Minibinder changes against a Bacteroidota transposase IS200-like domain-containing protein

Target sequence: MEGGYRIRDQYKPHFITATVVDWIDVFTRQNHRDCVINSMKYCMQHRGMIVYAYVIMSNHIHMVIQSETGNLSEVLRDFKKFTAKTILDTIQTEPESRRVWMLERFKKATETHSRNKNYQFWKFGNHPKEIYSRKFLWTKINYIHKNPVKAGLVRNIEDYIYSSASNYVLKDGLVDVRLAM

Starting binder sequence: MEDDLEELLSIQNRFHEAFEEFDENIDDADDEDEIEELKAEAEEALSAFEEFKASLSPSSLDNEEMRYIYSRLESQMKQLRRLYGIFLSSLASQ

Co-folded model of the target and the binder:
């Protein structure tokens, strides 16, 4: 079903966008942003994921990632599965004023499948763009880091702690990304 | 009304598609036709929301989902207008 936008070279770095169903602003809550951070660290430690850059915005994430073992599609699928399960569980069990209508949206999203899933958290697809040059790599890294400034969240890219901008500018960050050269 | 919620969700989808296209591509667009198309699509999304605001039934905002989506979309469009206005000013002298 995703033929035109799938990852073809499983060893190449890719620019990835994962978007929450209906653009729901789940990541305005810190606990959900931290879930993404923790899942990224897990995949780096245990699944061979290399992260060159990332940003967690209110309703989507961008990453530049690569697989050490040539299974990037599988690693990304596992990442999305872990984050979806954890965040959906948290929405169901912890204080969330938006719970009722959010879960209805996530449940409605499963109606495009005949499978027995109760909820769908991530929109279909990852919009993968293969990184084929150093210039394209830096174009995407800069795009990722500018997101919070364009969104009005911070004045300088390094001020947003839920992105890799601080890793590149300050040599400090929530995730030990591999700095691109 | 439920018609208002369906219309708001349609506008939200249109806005995010236009906004994602605009934001991801505008800094890298070199072709004047591509730049004009990106601006036109962004302006159409903004215009659709303004028309929705003007036609909105007062009672539609009693719904919590409607109220949340509306206020979030309004905030995001204000930010797009600010970025779009700045960009247009720099292009208008060309």
């Amino acid at each position: 079903m995703e033929g035109g936008y799938r990852i073809r070279d499983q060893y190449k770095p890719h620019f990835i966008t994962a978007t929450v169903v209906d653009w729901i602003d789940v990541f305005t809550r810190q606990n959900h942003r931290d879930c993404v951070i923790n899942s990224m660290k897990y995949c780096m430690q245990h699944r061979g994921m290399i992260v060159y850059a990332y940003v967690i915005m209110s309703n989507h994430i961008h990453m530049v990632i690569q697989s050490e073992t040539g299974n990037l599609s599988e690693v990304l699928r596992d990442f999305k599965k872990f984050t979806a399960k954890t965040i959906l569980d948290t929405i169901q069990t912890e204080p969330e004023s938006r719970r009722v209508w959010m879960l209805e949206r996530f449940k409605k999203a499963t109606e495009t499948h005949s499978r027995n899933k109760n909820y769908q958290f991530w929109k279909f697809g990852n919009h993968p763009k293969e990184i084929y040059s150093r210039k394209f790599l830096w174009t995407k890294i800069n795009y990722i880091h500018k997101n919070p400034v364009k969104a009005g969240l911070v004045r300088n890219i390094e001020d947003y702690i839920y992105s890799s901008a601080s890793n590149y500018v300050l040599k400090d960050g929530l995730v030990d990304v591999r700095l691109a050269m | 009304m439920e018609d208002d919620l369906e219309e708001l969700l349609s506008i939200q989808n249109r806005f995010h598609e236009a906004f994602e296209e605009f934001d991801e591509n505008i800094d890298d667009a070199d072709d004047e036709d591509e730049i004009e198309e990106l601006k036109a699509e962004a302006e159409e999304a903004l215009s659709a929301f303004e028309e929705f605001k003007a036609s909105l039934s007062p009672s539609s905002l009693d719904n919590e989902e409607m109220r949340y989506i509306y206020s979030r979309l309004e905030s995001q469009m204000k930010q797009l207008r600010r970025l779009y206005g700045i960009f247009l000013s720099s292009l208008a002298s060309q």

All structures here were modelled, and their effects on binding are estimates that no experiment has tested.

The first mutant was p.Glu65Asp, in binder helix 4, where the glutamate lay against target Trp101 and formed a salt bridge with Arg105. It was predicted to associate less readily than the starting design, which remained the baseline. No reliable pose emerged. The shorter aspartate may have held its charge in a less suitable place.

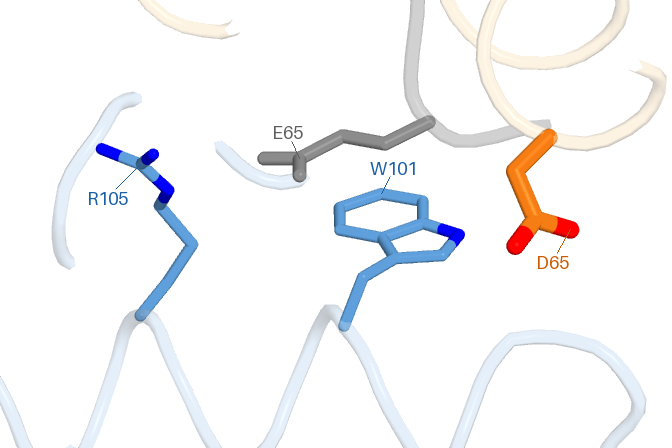
p.Glu65Asp laid onto the earlier pose near target Trp101 and Arg105, with the old side chain gray, the new one orange and target residues blue. The close-ups each come from a single predicted structure, whose polar contacts are dashed; only those that persist from model to model count as bonds in the text.

In p.His16Gly + p.Ile26Val, both in helix 1, the histidine had rested on target Trp23, while the isoleucine had no lasting target contact. The pair was flagged as probably tighter and became the baseline. Gly16 only grazed Trp23 and Val26 stayed uninvolved, but binder Glu17 now met target Trp23 and Lys123, and binder Arg82 hydrogen-bonded to the backbone of target Lys150. Removing the histidine may have let the helix settle closer, though neither change was tested alone.

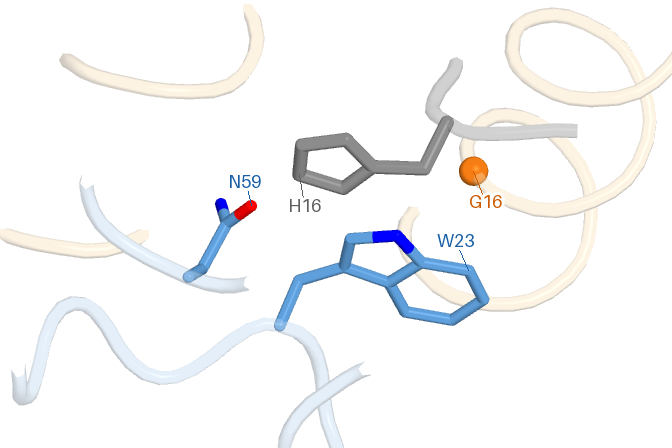
p.His16Gly with target Trp23 and Asn59.

The mutant p.Gly16Thr + p.Asp27Leu replaced helix 1 residues that brushed target Trp23 and Thr139, respectively. Under these changes, predicted affinity fell sharply, and they were dropped. The binder could not be placed with confidence. Crowding at Trp23 or the loss of an acid near the target's lysines could have been responsible.

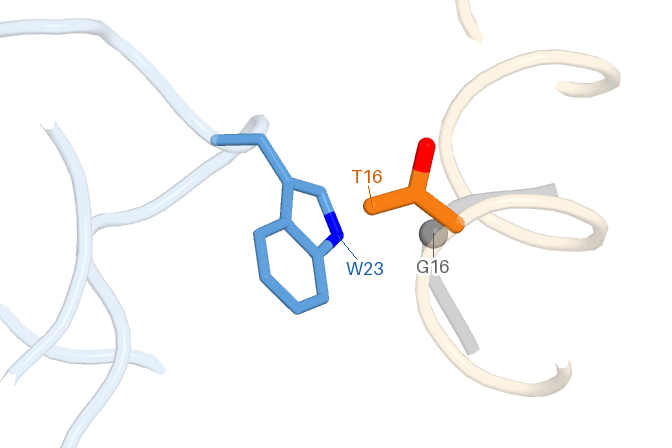
p.Gly16Thr with target Trp23.

In helix 4, p.Leu83Glu replaced a leucine that by then hardly reached target Lys150. This pushed predicted binding far upward, and the change was kept. Glu83 lay along Lys150 and formed a salt bridge with it, while binder Glu6 gained one with target Lys108. An acid probably suited the lysine better because it could both touch the side chain and pair with its charge.

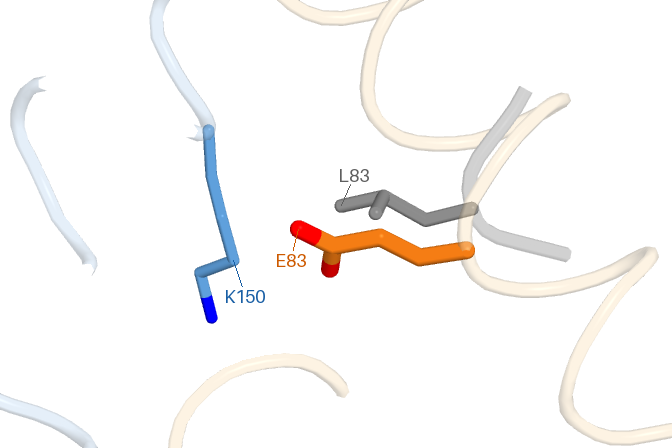
p.Leu83Glu with target Lys150.

The change p.Glu21Asp shortened a helix 1 residue in faint contact with target Met1 and His127. The mutant was expected to associate about as readily as the baseline and was not adopted. Asp21 still grazed His127, suggesting a peripheral position where length mattered little.

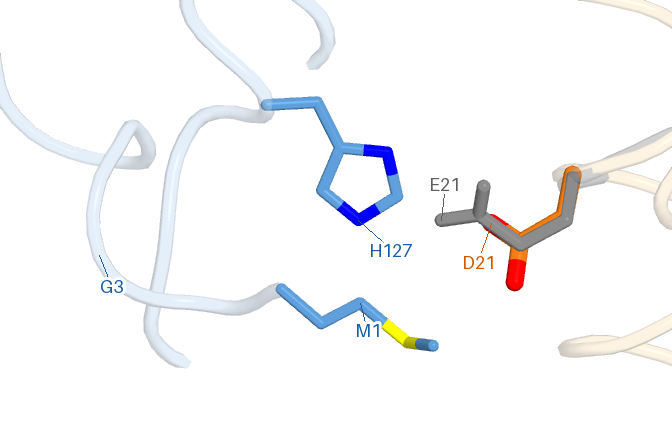
p.Glu21Asp with target Met1, Gly3 and His127.

For p.Glu6Asp + p.Asp27Lys, the old helix 1 residues had formed a salt bridge with target Lys108 and skimmed target Thr139, respectively. The pair came out as probably much looser and was discarded, with no dependable pose. Asp6 may have fallen short of its partner, or Lys27 may have been repelled by the target's lysines.

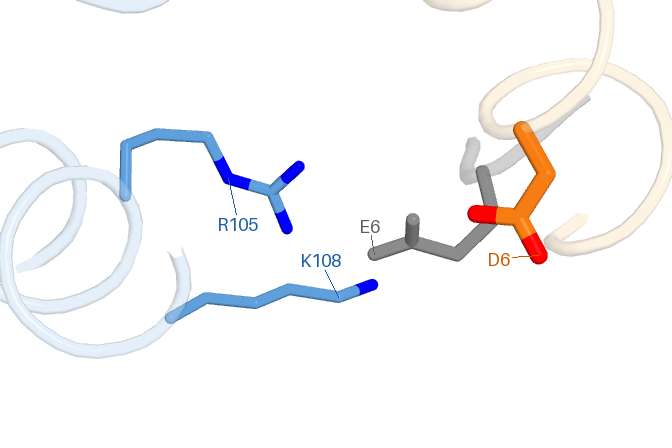
p.Glu6Asp with target Arg105 and Lys108.

The mutant p.Gln76Tyr put an aromatic ring at a helix 4 position without a consistent target contact. Modelled affinity moved far downward, and the baseline stood. Tyr76 hydrogen-bonded to target Asn59, but the bond from binder Asn13 to target Asp22 and the bridge from binder Glu83 to target Lys150 disappeared. The bulky ring may have disturbed how the binder sat.

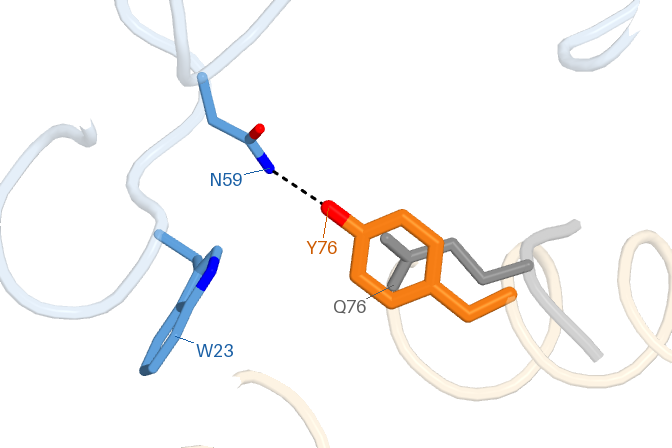
p.Gln76Tyr with target Trp23 and Asn59.

In p.Glu6Gly + p.Glu83Trp, two glutamates were replaced that had paired with target Lys108 and Lys150, respectively. Together the changes drove predicted binding steeply down and were set aside. Gly6 had no regular partner, while Trp83 lay against target Val149 and Lys150 and hydrogen-bonded to the latter's backbone. These contacts apparently could not make up for the lost charge pairs, although the cost of each change was unknown.

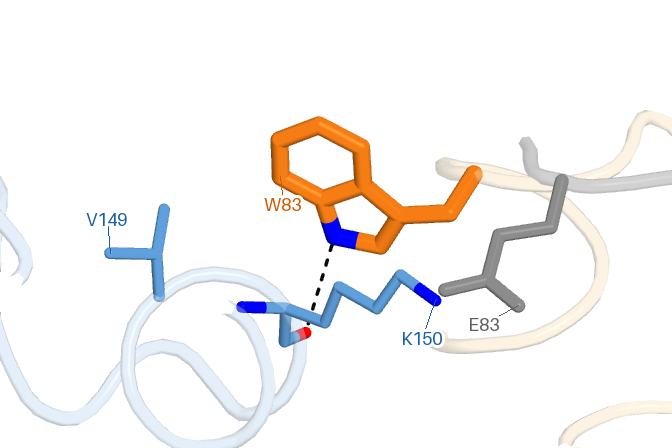
p.Glu83Trp with target Val149 and Lys150.

The mutant p.Asn13Ile + p.Glu17Trp altered two helix 1 residues resting on target Trp23. Asn13 also hydrogen-bonded to target Asp22, and Glu17 paired with target Lys123. It was predicted to associate far less readily and was not kept. Its pose was uncertain, so lost polar contacts and crowding around Trp23 were only possible explanations.

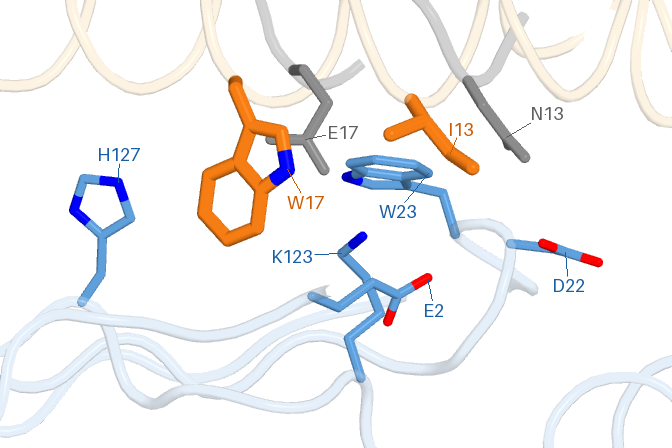
p.Asn13Ile + p.Glu17Trp with target Glu2, Asp22, Trp23, Lys123 and His127.

In p.Glu20Leu + p.Glu65Gly, Glu20 of helix 1 had hydrogen-bonded to target Thr19 and touched His127, while Glu65 had leaned on target Trp101 and Arg105. This pair was rated probably tighter and became the baseline. Leu20 nestled against target Trp23 and His60, and binder Asn13 switched its hydrogen bonding from target Asp22 to Trp23 and Lys123. Gly65 only skimmed target Arg98 and Trp101. Leucine plausibly suited the aromatic patch, though the credit could not be divided. Position 65 evidently did not need an acid in this setting.

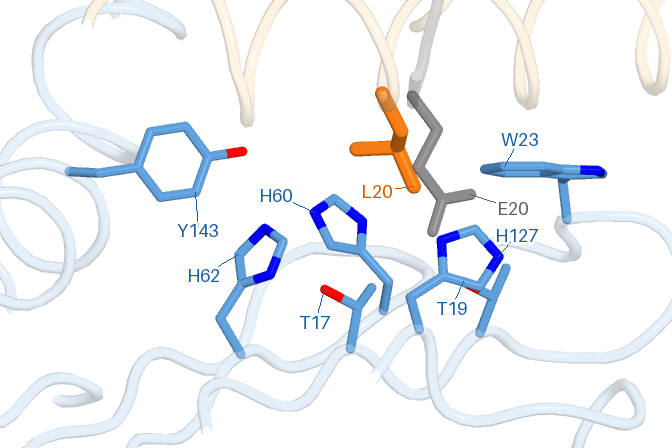
p.Glu20Leu with target Thr17, Thr19, Trp23, His60, His62, His127 and Tyr143.

The change p.Leu38Tyr fell in helix 2, at a residue with no persistent target contact. Under it, computed affinity dropped a long way, and leucine was retained. Tyr38 did not engage the target either, but binder Asn13 lost contacts with target Trp23 and Lys123, and binder Leu20 moved from target His60 to Thr17. The larger ring may have acted indirectly, by altering the binder's own helix packing.

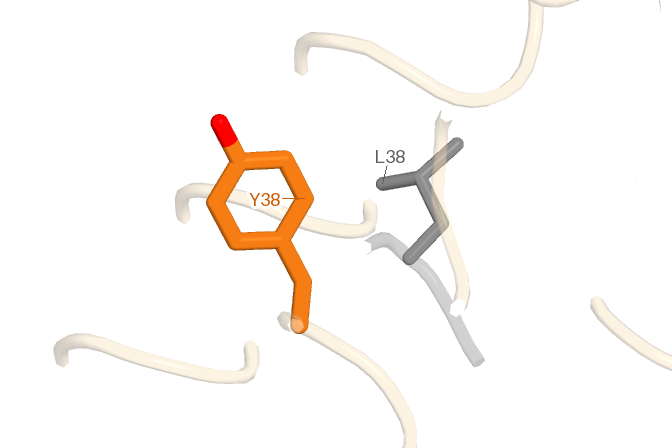
p.Leu38Tyr, with the old binder laid onto the new pose and no target residue close enough to draw.

The change p.Gln76Tyr was then made on the newer baseline, where the glutamine still lacked a steady partner. It pushed predicted binding far downward and was rejected. Tyr76 again bonded to target Asn59, while binder Glu6 lost target Lys108 and binder Asn13 lost target Trp23. A local hydrogen bond seemed to come at the expense of contacts along helix 1.

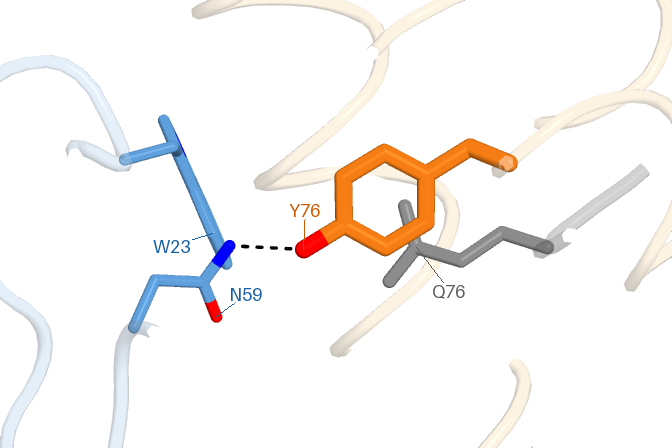
p.Gln76Tyr in the newer baseline, with target Trp23 and Asn59.

The mutant p.Leu9Ile + p.Gln76Tyr combined that tyrosine with a change at a helix 1 leucine lying against target Arg105. It was expected to associate much less readily, and the baseline was unchanged. Ile9 kept the Arg105 contact, Tyr76 found no stable partner, and binder Asn13 traded target Trp23 and Lys123 for Asp22. Tyrosine was the likelier cause, given its results alone.

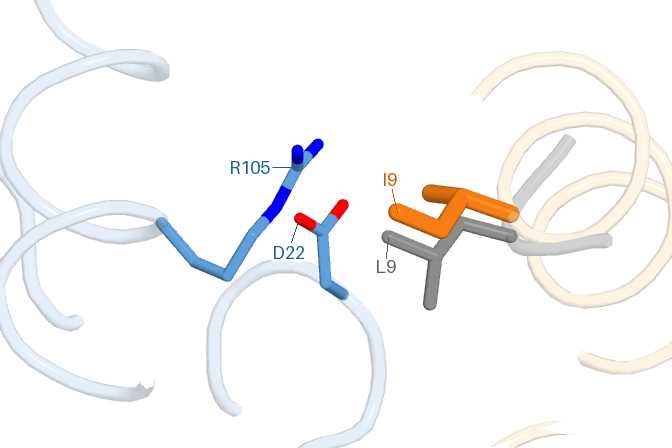
p.Leu9Ile with target Asp22 and Arg105.

With p.Leu20Val, a smaller side chain replaced the leucine touching target Trp23 and His60. The mutant was flagged as probably far looser and was not carried forward. Val20 reached Trp23 but not His60. Being short and branched near the backbone, valine probably filled the site less well, and it also favors helices less than leucine does.

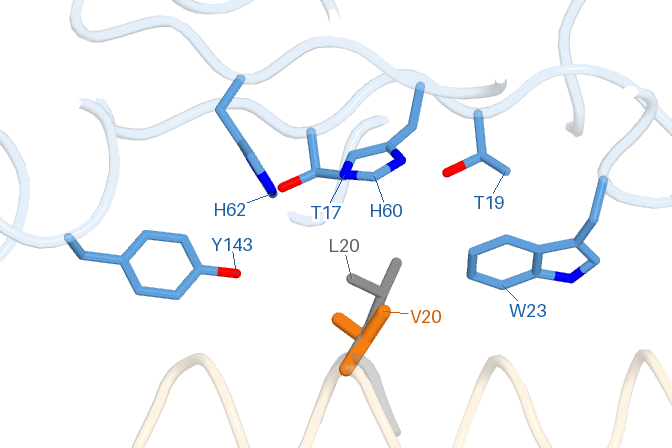
p.Leu20Val with target Thr17, Thr19, Trp23, His60, His62 and Tyr143.

In p.Leu9Met + p.Asn13Leu, the leucine had touched target Arg105, and the asparagine had rested on target Trp23 and hydrogen-bonded to it and Lys123. Predicted affinity hardly moved, so the baseline stayed. Met9 spread across target Asp22, Trp101 and Arg105, and Leu13 lay against Asp22 and Trp23. The added packing may have offset the lost hydrogen bonds. Binder Leu20 also lost target His60 here, so that contact alone was unlikely to explain the valine result.

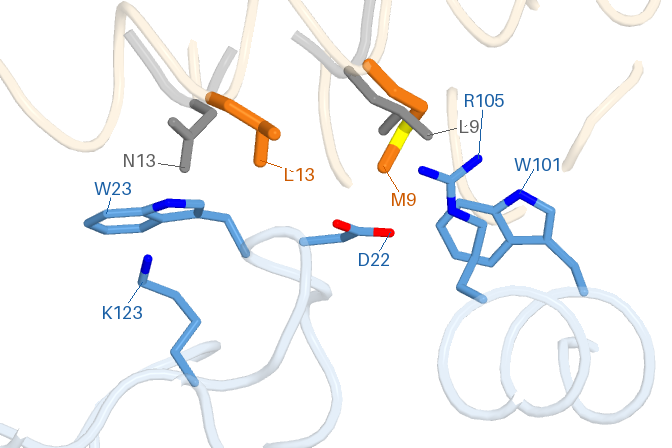
p.Leu9Met + p.Asn13Leu with target Asp22, Trp23, Trp101, Arg105 and Lys123.

The change p.Asp23Ser removed a helix 1 acid that touched and hydrogen-bonded to target Tyr143 and paired with Lys150. Basically, it left predicted binding where it was, and it was not adopted. Ser23 kept only the hydrogen bond to Tyr143, suggesting that this particular salt bridge was dispensable.

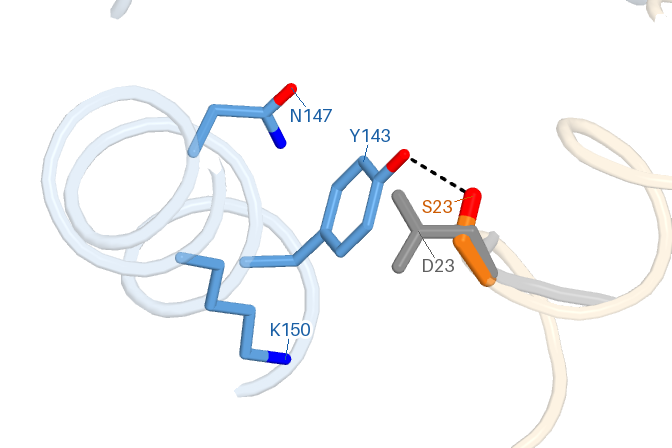
p.Asp23Ser with target Tyr143, Asn147 and Lys150.

The mutant p.Leu38Tyr + p.Arg82Glu changed the non-contacting helix 2 leucine and a helix 4 arginine bonded to the backbone of target Lys150. It was predicted to associate far less readily and was dropped. Neither new residue held on to the target, and the binder shifted, with its Asn13 and Leu20 losing the same contacts as under p.Leu38Tyr alone. Tyrosine could have accounted for the decline, leaving the effect of Glu82 unresolved.

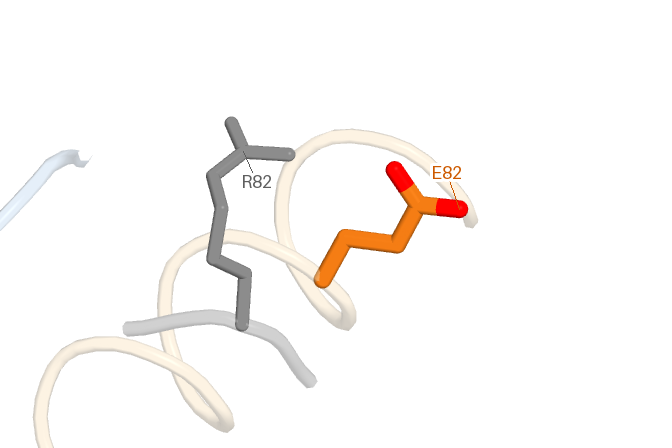
p.Arg82Glu, with the old binder laid onto the new pose and no target residue close enough to draw.

The best design was therefore p.His16Gly + p.Glu20Leu + p.Ile26Val + p.Glu65Gly + p.Leu83Glu. It had a confidently modelled interface and was predicted to bind far better than the starting design.

Final binder sequence: MEDDLEELLSIQNRFGEAFLEFDENVDDADDEDEIEELKAEAEEALSAFEEFKASLSPSSLDNEGMRYIYSRLESQMKQLRREYGIFLSSLASQ

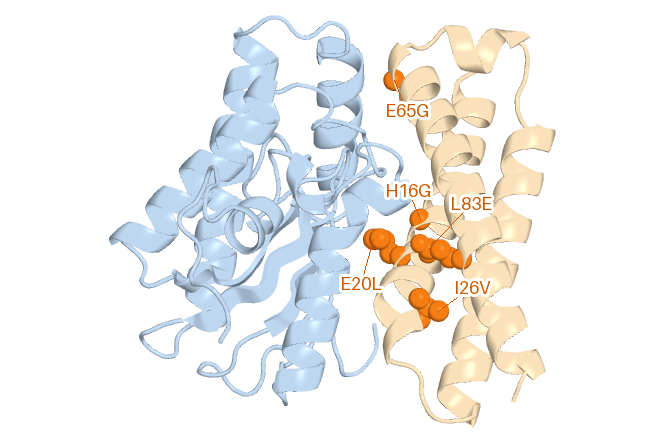
The whole final complex, with the target pale blue, the binder pale orange and side chains that differ from the start as orange spheres.

Overall, the predictions favored a binder whose helices 1 and 4 carried the interface. Target Trp23 was surrounded by binder Gln12, Asn13, Glu17 and Leu20, with leucine clearly preferred to valine at 20 and glycine at 16 in the best design. Acids faced the target's basic residues: binder Glu6 met Arg105 and Lys108, Glu17 met Lys123, Glu24 met Lys129, and Asp28 met Lys140. On helix 4, Tyr68 and Ile69 packed against target Arg98 and Trp101, respectively, Arg72 paired with target Asp25, and Gln79 and Arg82 held target Lys150. Several of these positions were never varied. Glutamate at 83 gave the clearest single predicted gain, although its bridge to Lys150 was not among the final model's contacts.

The models tolerated Asp21, Ser23, and Met9 together with Leu13. They argued against tyrosine at 38 or 76, valine at 20 and aspartate at 65. Replacing Glu6, Glu17 or Asp27 also looked risky, though each was changed only alongside another residue.